# Reading a minibinder's interface with a SIMPL domain protein

The target is a SIMPL domain-containing protein from Salipaludibacillus agaradhaerens.

Target sequence: MYYLYGEQRYSSLSRSITVMGEGAVRTIPDTATIQIGVVTEGDELSEVQRRNALIMGEVMDVLGDSGIPKENIQTTVYTVQPRYHFVDGQQVFDTYDVTNQVTVTLPTVEGLGDIVDLAVNAGANYISHISFSLGDDAYYYKIALNRAIEDAVAKAVSLSDTLNLTLDTTPVKIEEESYDLVRPLRTLAMETMMATPIEPGDLEITARVKARFRY

Starting binder, 70 residues: DEINYFDIFRPMFRAFLEEFGEDAGNFDFDSPEFREFFRREFRKYEPDASELELKFLKRIFAAFIKRELQ

Structure prediction before any mutation:
Amino acid sequence: MYYLYGEQRYSSLSRSITVMGEGAVRTIPDTATIQIGVVTEGDELSEVQRRNALIMGEVMDVLGDSGIPKENIQTTVYTVQPRYHFVDGQQVFDTYDVTNQVTVTLPTVEGLGDIVDLAVNAGANYISHISFSLGDDAYYYKIALNRAIEDAVAKAVSLSDTLNLTLDTTPVKIEEESYDLVRPLRTLAMETMMATPIEPGDLEITARVKARFRY
Amino acid sequence: DEINYFDIFRPMFRAFLEEFGEDAGNFDFDSPEFREFFRREFRKYEPDASELELKFLKRIFAAFIKRELQ
Repeated sequence: MYYLYGEQRYSSLSRSITVMGEGAVRTIPDTATIQIGVVTEGDELSEVQRRNALIMGEVMDVLGDSGIPKENIQTTVYTVQPRYHFVDGQQVFDTYDVTNQVTVTLPTVEGLGDIVDLAVNAGANYISHISFSLGDDAYYYKIALNRAIEDAVAKAVSLSDTLNLTLDTTPVKIEEESYDLVRPLRTLAMETMMATPIEPGDLEITARVKARFRY
Repeated sequence: DEINYFDIFRPMFRAFLEEFGEDAGNFDFDSPEFREFFRREFRKYEPDASELELKFLKRIFAAFIKRELQ
């Protein structure tokens, strides 16, 4: 009955070793992302919006003239916010704030400073979300994944040798763990607590696999 | 939420004038003193900023100061 099904299922399972393999690639960022924009304020909304459009047009011209492809400049935010403050418990209109911004993606880290200098000189006064990444993270992830598989095989071999087993090095199952672990190397160094020197680079891409082997 | 770095730079500019204002006419923005000033003051607002972020934001802050002093 239940014990026949349960016990027969357990007793019919193949002998196996299951290991977790980890692989990593260390590299420097090759891509920078930044939000650049213009905030204007004033009492008359139409005039505030007109000045915003004029200044933002100058910023966009400078970005375009610097060689940034149009697909690397994405419009993200346009907002209008009235501001108030209180006088003797009454809400009093103060000004309109108009914010217009784009997200700029550069296929270089080296050029970021020059681009921002040009934008600020053209009138940009909204800068946020500077980030550094890899343009082709899938490329580096595949390398990390291959290294994770190699690590899993090495662990299974080490375990089988220690136990004096004959391992079939062809895995019967491989499960890829969740991806998207591009991290600043400084953060990973704090987590590992390893004595081994870390290779140069600001970013680390990791992959993890779970592999099952027969013996 | 998103923070406009210029909203951080305004109070930092006042701190800059308090600390270095006597040399404002010919200040060396590449100096170690400015680098340590920027790191200390900016991290009051963004404590987790990476060294790479600080490097570029320092450059932007220097440009902001030059515009304010003209």

The binder's N-terminal end lies along a target strand. Binder N4 hydrogen-bonds to the backbone of target N125 and I127, Y5 pairs backbone to backbone with target I127, and F6 rests against target V120, N125 and I127. The binder's third helix covers target I130, F132 and the helix running from L112 to V120, where binder R59 forms salt bridges with target D114 and D117.

All structures and outcomes here are computed predictions, untested by experiment.

## 1. E53Q

E53Q ranks better than the starting design and becomes the current lead. Glutamine keeps the contact with target F132 and adds a hydrogen bond to the backbone of target I130. Its neutral amide can donate a hydrogen bond, which glutamate's carboxylate cannot, and that probably explains the gain.

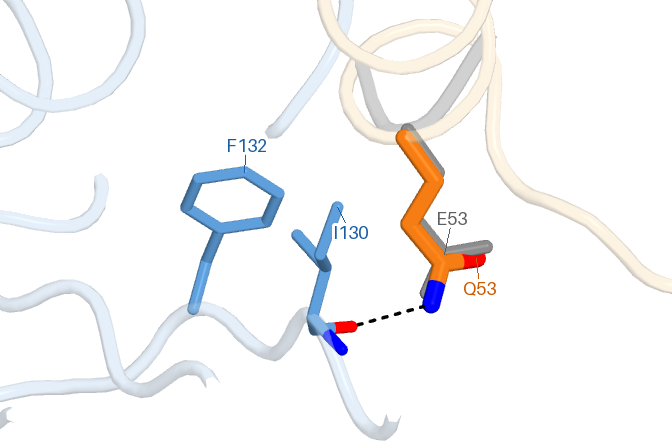
E53Q beside target I130 and F132, with the old side chain gray, the new one orange and target residues blue. Throughout, dashed lines are the polar contacts of just the one model drawn; some don't hold up in repeat predictions, and the text doesn't count them.

## 2. E2L+F6R

E2L+F6R is far less likely to bind, by the model, which cannot place it confidently. In the current lead, E2 touches target H129 and F6 covers target V120, N125 and I127. A charged arginine plausibly suits that largely nonpolar patch poorly, though the two mutations are not separated.

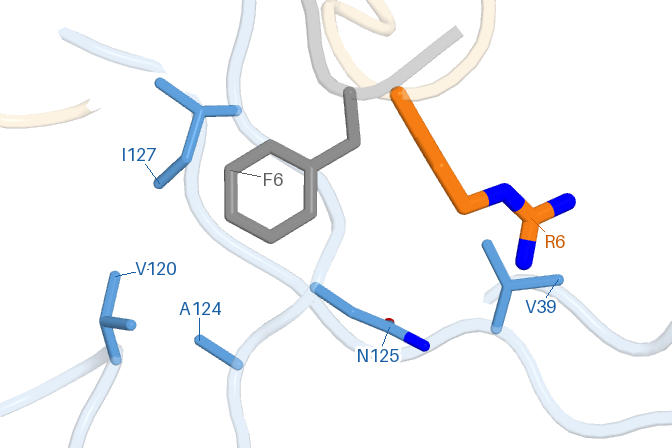
F6R, overlaid on the current lead's pose, near target V120, N125 and I127.

## 3. F6Y+L57Y

F6Y+L57Y ranks worse. Y6 loses target V120, while Y57 gains hydrogen bonds to the backbone of target H129 and I130. Binder Y5 also loses its packing against target I127 and I130 and its hydrogen bond to I130. Either tyrosine could be disturbing the fit along the strand.

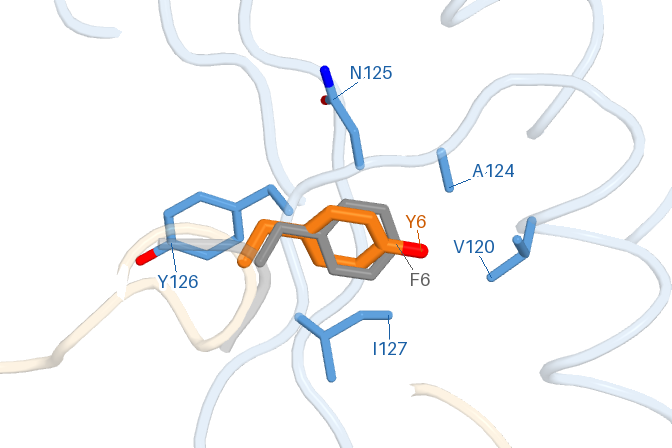
F6Y near target V120, N125 and I127.

## 4. D48E

D48E leaves the ranking about the same and is not kept. Neither acid makes a lasting target contact from this binder loop, so the extra methylene appears to matter little.

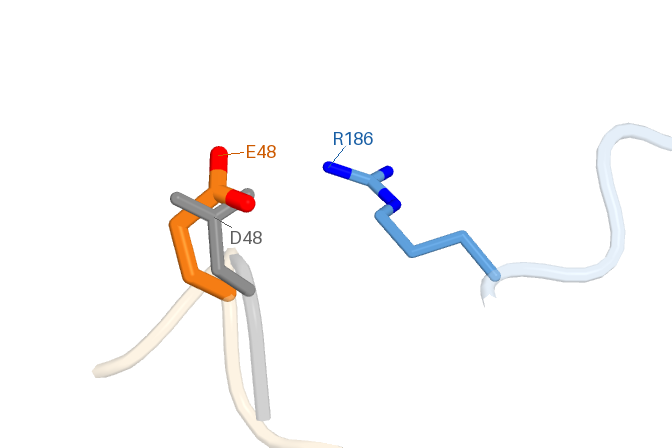
D48E with target R186.

## 5. N4D

N4D is computed to be strongly unfavorable. Aspartate still lies against target Y126 and bonds to the backbone of target I127, but the bond to target N125's backbone disappears. Asparagine can both donate and accept hydrogen bonds, so swapping it for a charged acceptor of similar shape probably removes a needed donor.

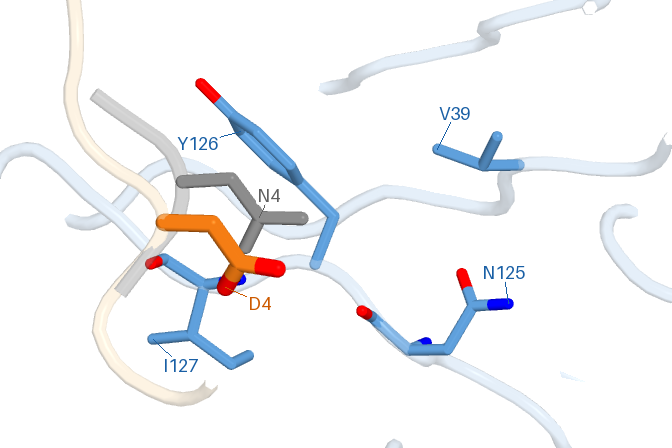
N4D beside target N125, Y126 and I127.

## 6. F56K+R59K+I60L

F56K+R59K+I60L ranks far worse, with no reliable placement on the target. In the current lead, F56 contacts target V109, L112, G113 and F132, R59 pairs with target D114 and D117, and I60 touches target V116. Putting a charge on the hydrophobic surface at position 56 is a likely problem, but any of the mutations may contribute.

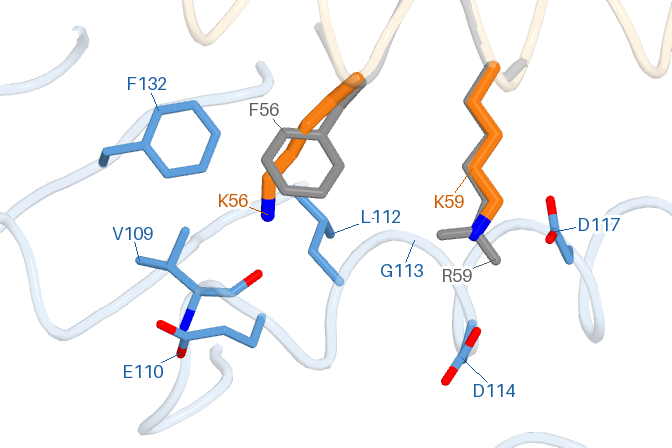
F56K and R59K, overlaid on the current lead's pose, near target L112, D114, D117 and F132.

## 7. F6H

With F6H, the binder is much less likely to bind, by the model. Histidine keeps target N125 and I127 and adds a hydrogen bond to N125's backbone, while binder I3 gains a backbone bond to target S128. Contact with target V120 is lost, however. The new polar bonds apparently cannot replace phenylalanine's hydrophobic coverage.

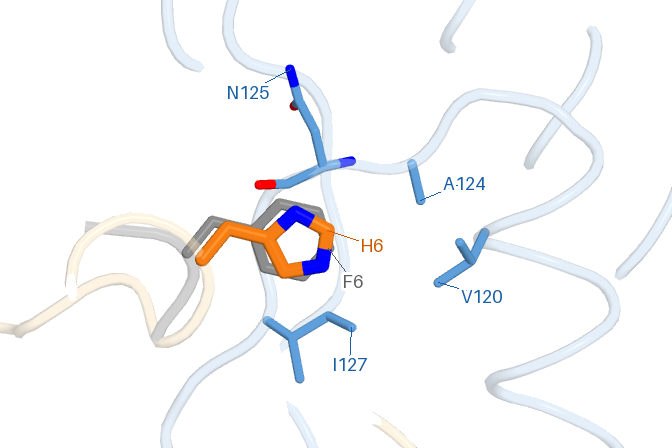
F6H near target V120, N125 and I127.

## 8. E2D

E2D is computed to be roughly neutral, so E2 stays. The shorter acid hydrogen-bonds to target H129 where glutamate simply rests against it, with no evident benefit.

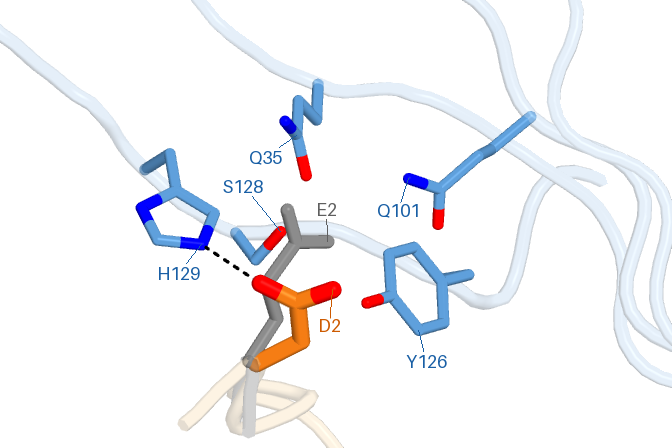
E2D near target Y126, S128 and H129.

## 9. E2N+N4Y

E2N+N4Y ranks far worse, and its binding position is uncertain. Tyrosine lacks the compact amide with which N4 bridges the backbone of target N125 and I127. Given the N4D result, that is the likelier cause, although E2N may also affect the contact with target H129.

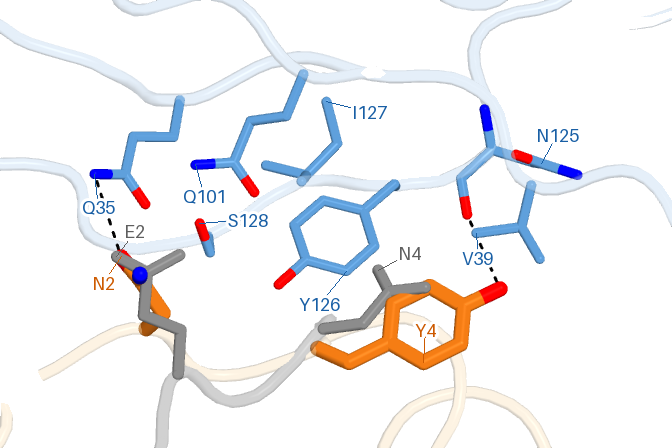
N4Y and E2N near target N125, Y126, I127 and S128.

## 10. I3L+N4V+F6S

The model finds I3L+N4V+F6S far less likely to bind and gives it no dependable pose. I3 only grazes target I127 and S128 in the current lead. Valine at position 4 has no side-chain hydrogen bonds to offer, and serine at 6 is small and polar beside target V120. Either could account for the drop.

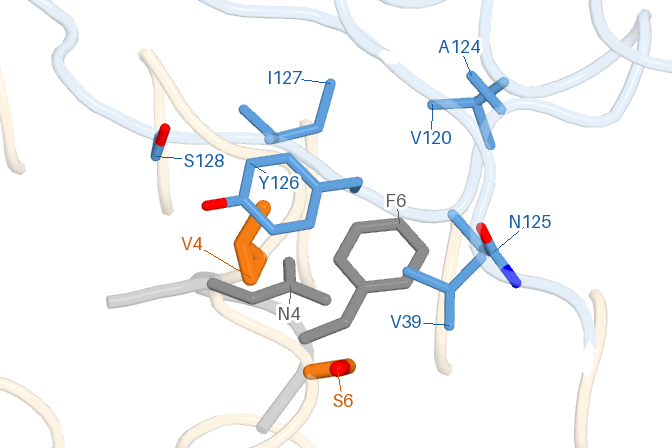
F6S and N4V, overlaid on the current lead's pose, near target V120, N125, Y126 and I127.

## 11. R67K

R67K ranks about level with the current lead and is set aside. Lysine only brushes target V120, where arginine sits against it, and binder E2 gains a hydrogen bond to target Y126. Either long, basic side chain seems acceptable here.

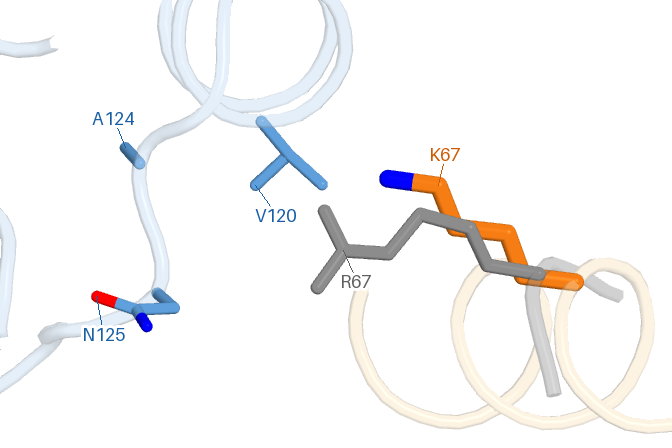
R67K near target V120, A124 and N125.

## 12. L52D+R59D+R67D

L52D+R59D+R67D is computed to be highly unfavorable, and the binder shifts. D52 keeps target F132 and bonds to target G201's backbone, but loses leucine's contacts with target P29 and V109. D59 and D67 make no stable contacts. Repulsion from target D114 and D117, in place of R59's salt bridges, plausibly contributes alongside the lost packing.

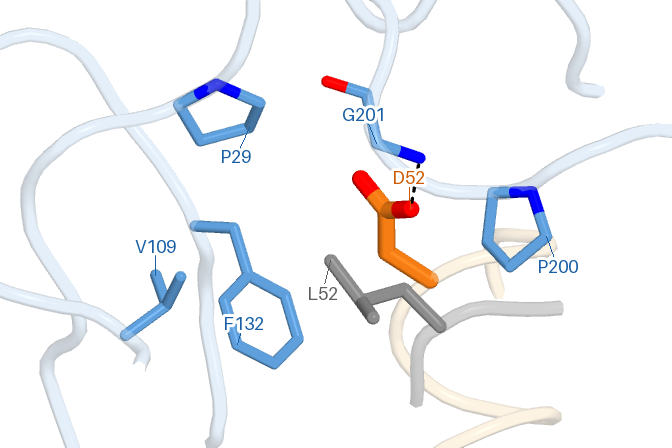
L52D near target P29, V109, F132 and G201.

## 13. Q53Y

Q53Y ranks worse. Tyrosine lies against target I130 and F132 but gives up glutamine's bond to I130's backbone, and binder Y5 loses its bond there too. Added packing from binder R59, I60 and A63 does not compensate. As with E53Q, the comparison suggests that position 53 benefits from the amide's hydrogen bond.

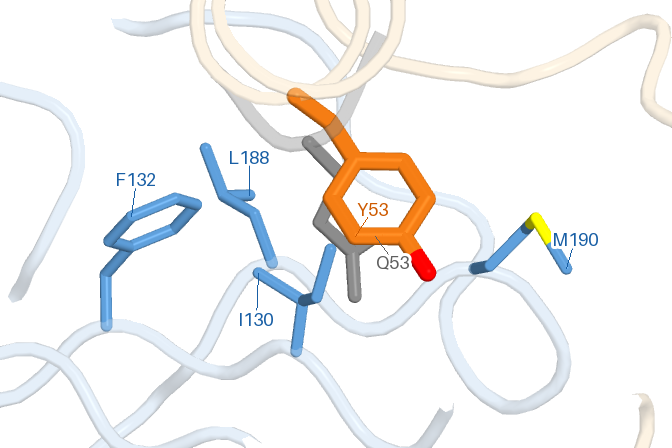
Q53Y beside target I130 and F132.

## 14. E2F+E51F+L52W

E2F+E51F+L52W is about as likely to bind as the current lead, by the model, and is not adopted. F2 still touches target H129, and F51 newly reaches target P200 and G201. W52 keeps leucine's partners and adds a bond to target G201's backbone. The contacts do not explain why these additions bring no gain.

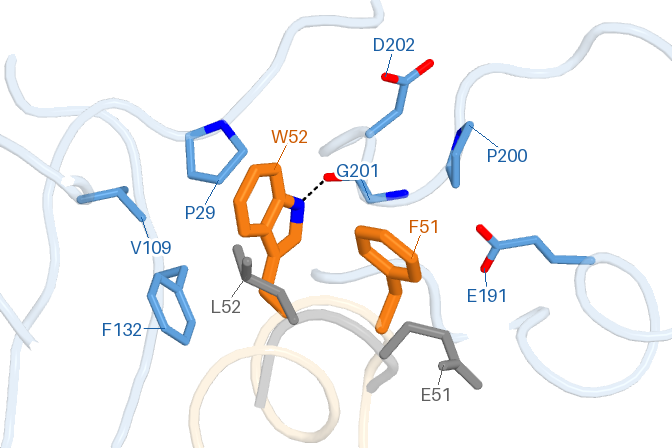
L52W and E51F near target V109, F132, P200 and G201.

## 15. L57M+I60L+R67I

L57M+I60L+R67I ranks far worse, and the binder moves on the target. M57 hardly reaches target I130, L60 keeps target V116, and I67 loses target V120. Binder F56 trades target V109 and F132 for I130, whose backbone bond from binder Y5 breaks. Together, these modest-looking swaps seem to unseat the third helix.

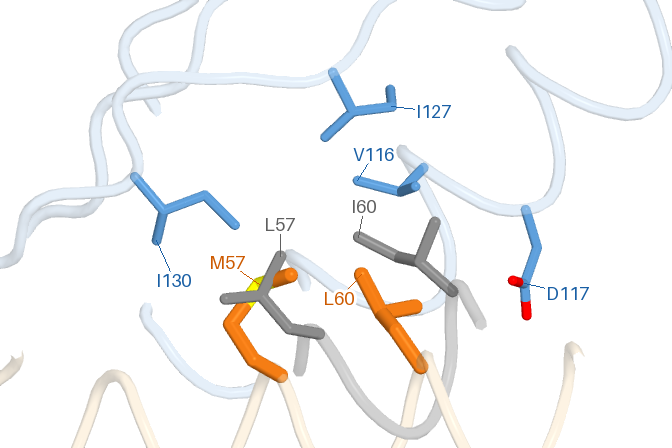
I60L and L57M near target V116, I127 and I130.

## 16. I60A+K66R+R67K

I60A+K66R+R67K is computed to be favorable and becomes the current lead. A60 only skims target V116 and I127, R66 has no persistent contact, and K67 touches target V120 and bonds to its backbone. Binder R59 gains packing against target D117, and A63 against V120, although Y5 loses its bond to target I130.

The smaller residue at 60 may let the helix settle closer. R67K alone was neutral, but no variant isolates the other mutations.

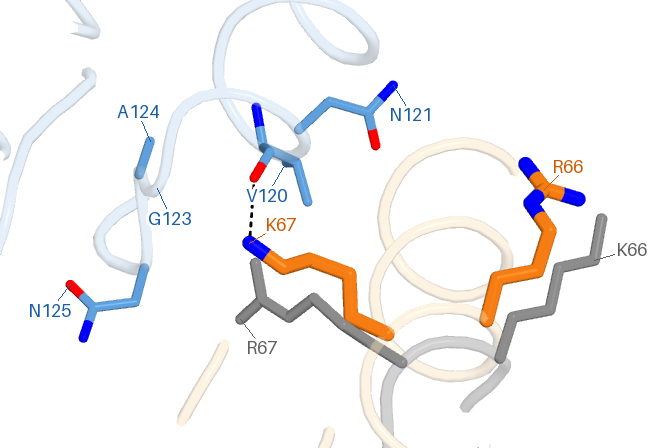
R67K and K66R near target V120, N121 and G123.

## 17. F29H+F56V

F29H+F56V is more likely to bind, by the model, and is carried forward. Binder position 29 has no regular target contact before or after. V56 keeps target L112 and exchanges V109, G113 and F132 for V116 and I130. Binder L52, Q53 and A63 gain packing against target P29, I130 and D117, respectively, while K67 loses its bond to target V120.

A smaller hydrophobic residue may seat the helix better, though an indirect effect of F29H cannot be excluded.

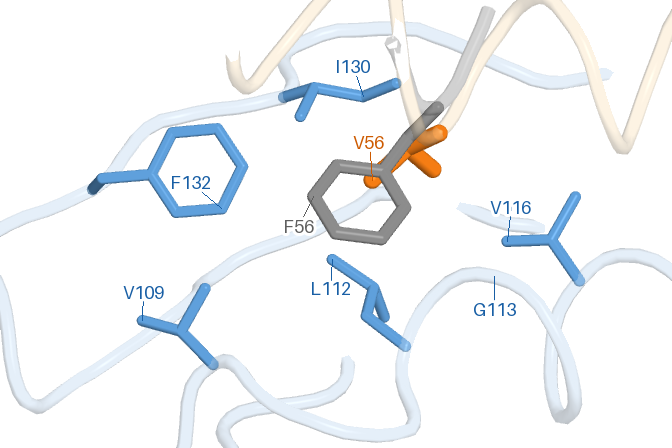
F56V among target L112, V116, I130 and F132.

## The final design

The best design combines F29H+E53Q+F56V+I60A+K66R+R67K. It ranks far better than the start, and its interface is predicted with confidence. In this complex, binder R66 forms a salt bridge with target D117, and K67 bonds to target N121's backbone.

Final sequence: DEINYFDIFRPMFRAFLEEFGEDAGNFDHDSPEFREFFRREFRKYEPDASELQLKVLKRAFAAFIRKELQ

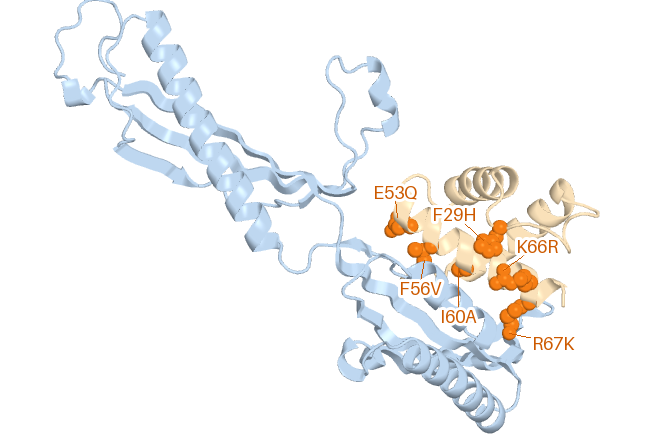
The final complex, with the target pale blue, the binder pale orange and side chains that differ from the start as orange spheres.

## What this target wants

Along the target's strand, the predictions favor asparagine at binder position 4 to bridge the N125 and I127 backbone, Y5 paired with I127, and phenylalanine at 6 to cover V120. Glutamine at 53 supplies a further bond to target I130's backbone.

On the third helix, they favor nonpolar residues at 52, 56 and 57 against target V109, L112, V116, I130 and F132. Small side chains at 56 and 60 accompany the gains, though neither was tested alone. Arginines at 59 and 66 complement the target's acidic D114 and D117 patch, and a long basic residue at 67 reaches target V120.

The predictions argue against replacing N4, making position 6 more polar, or putting tyrosine at 53. With less certainty, they disfavor charge at 52 or 56 and acids facing the target's aspartates. Binder positions 2 and 48 appear tolerant, and extra contacts alone do not ensure better predicted binding.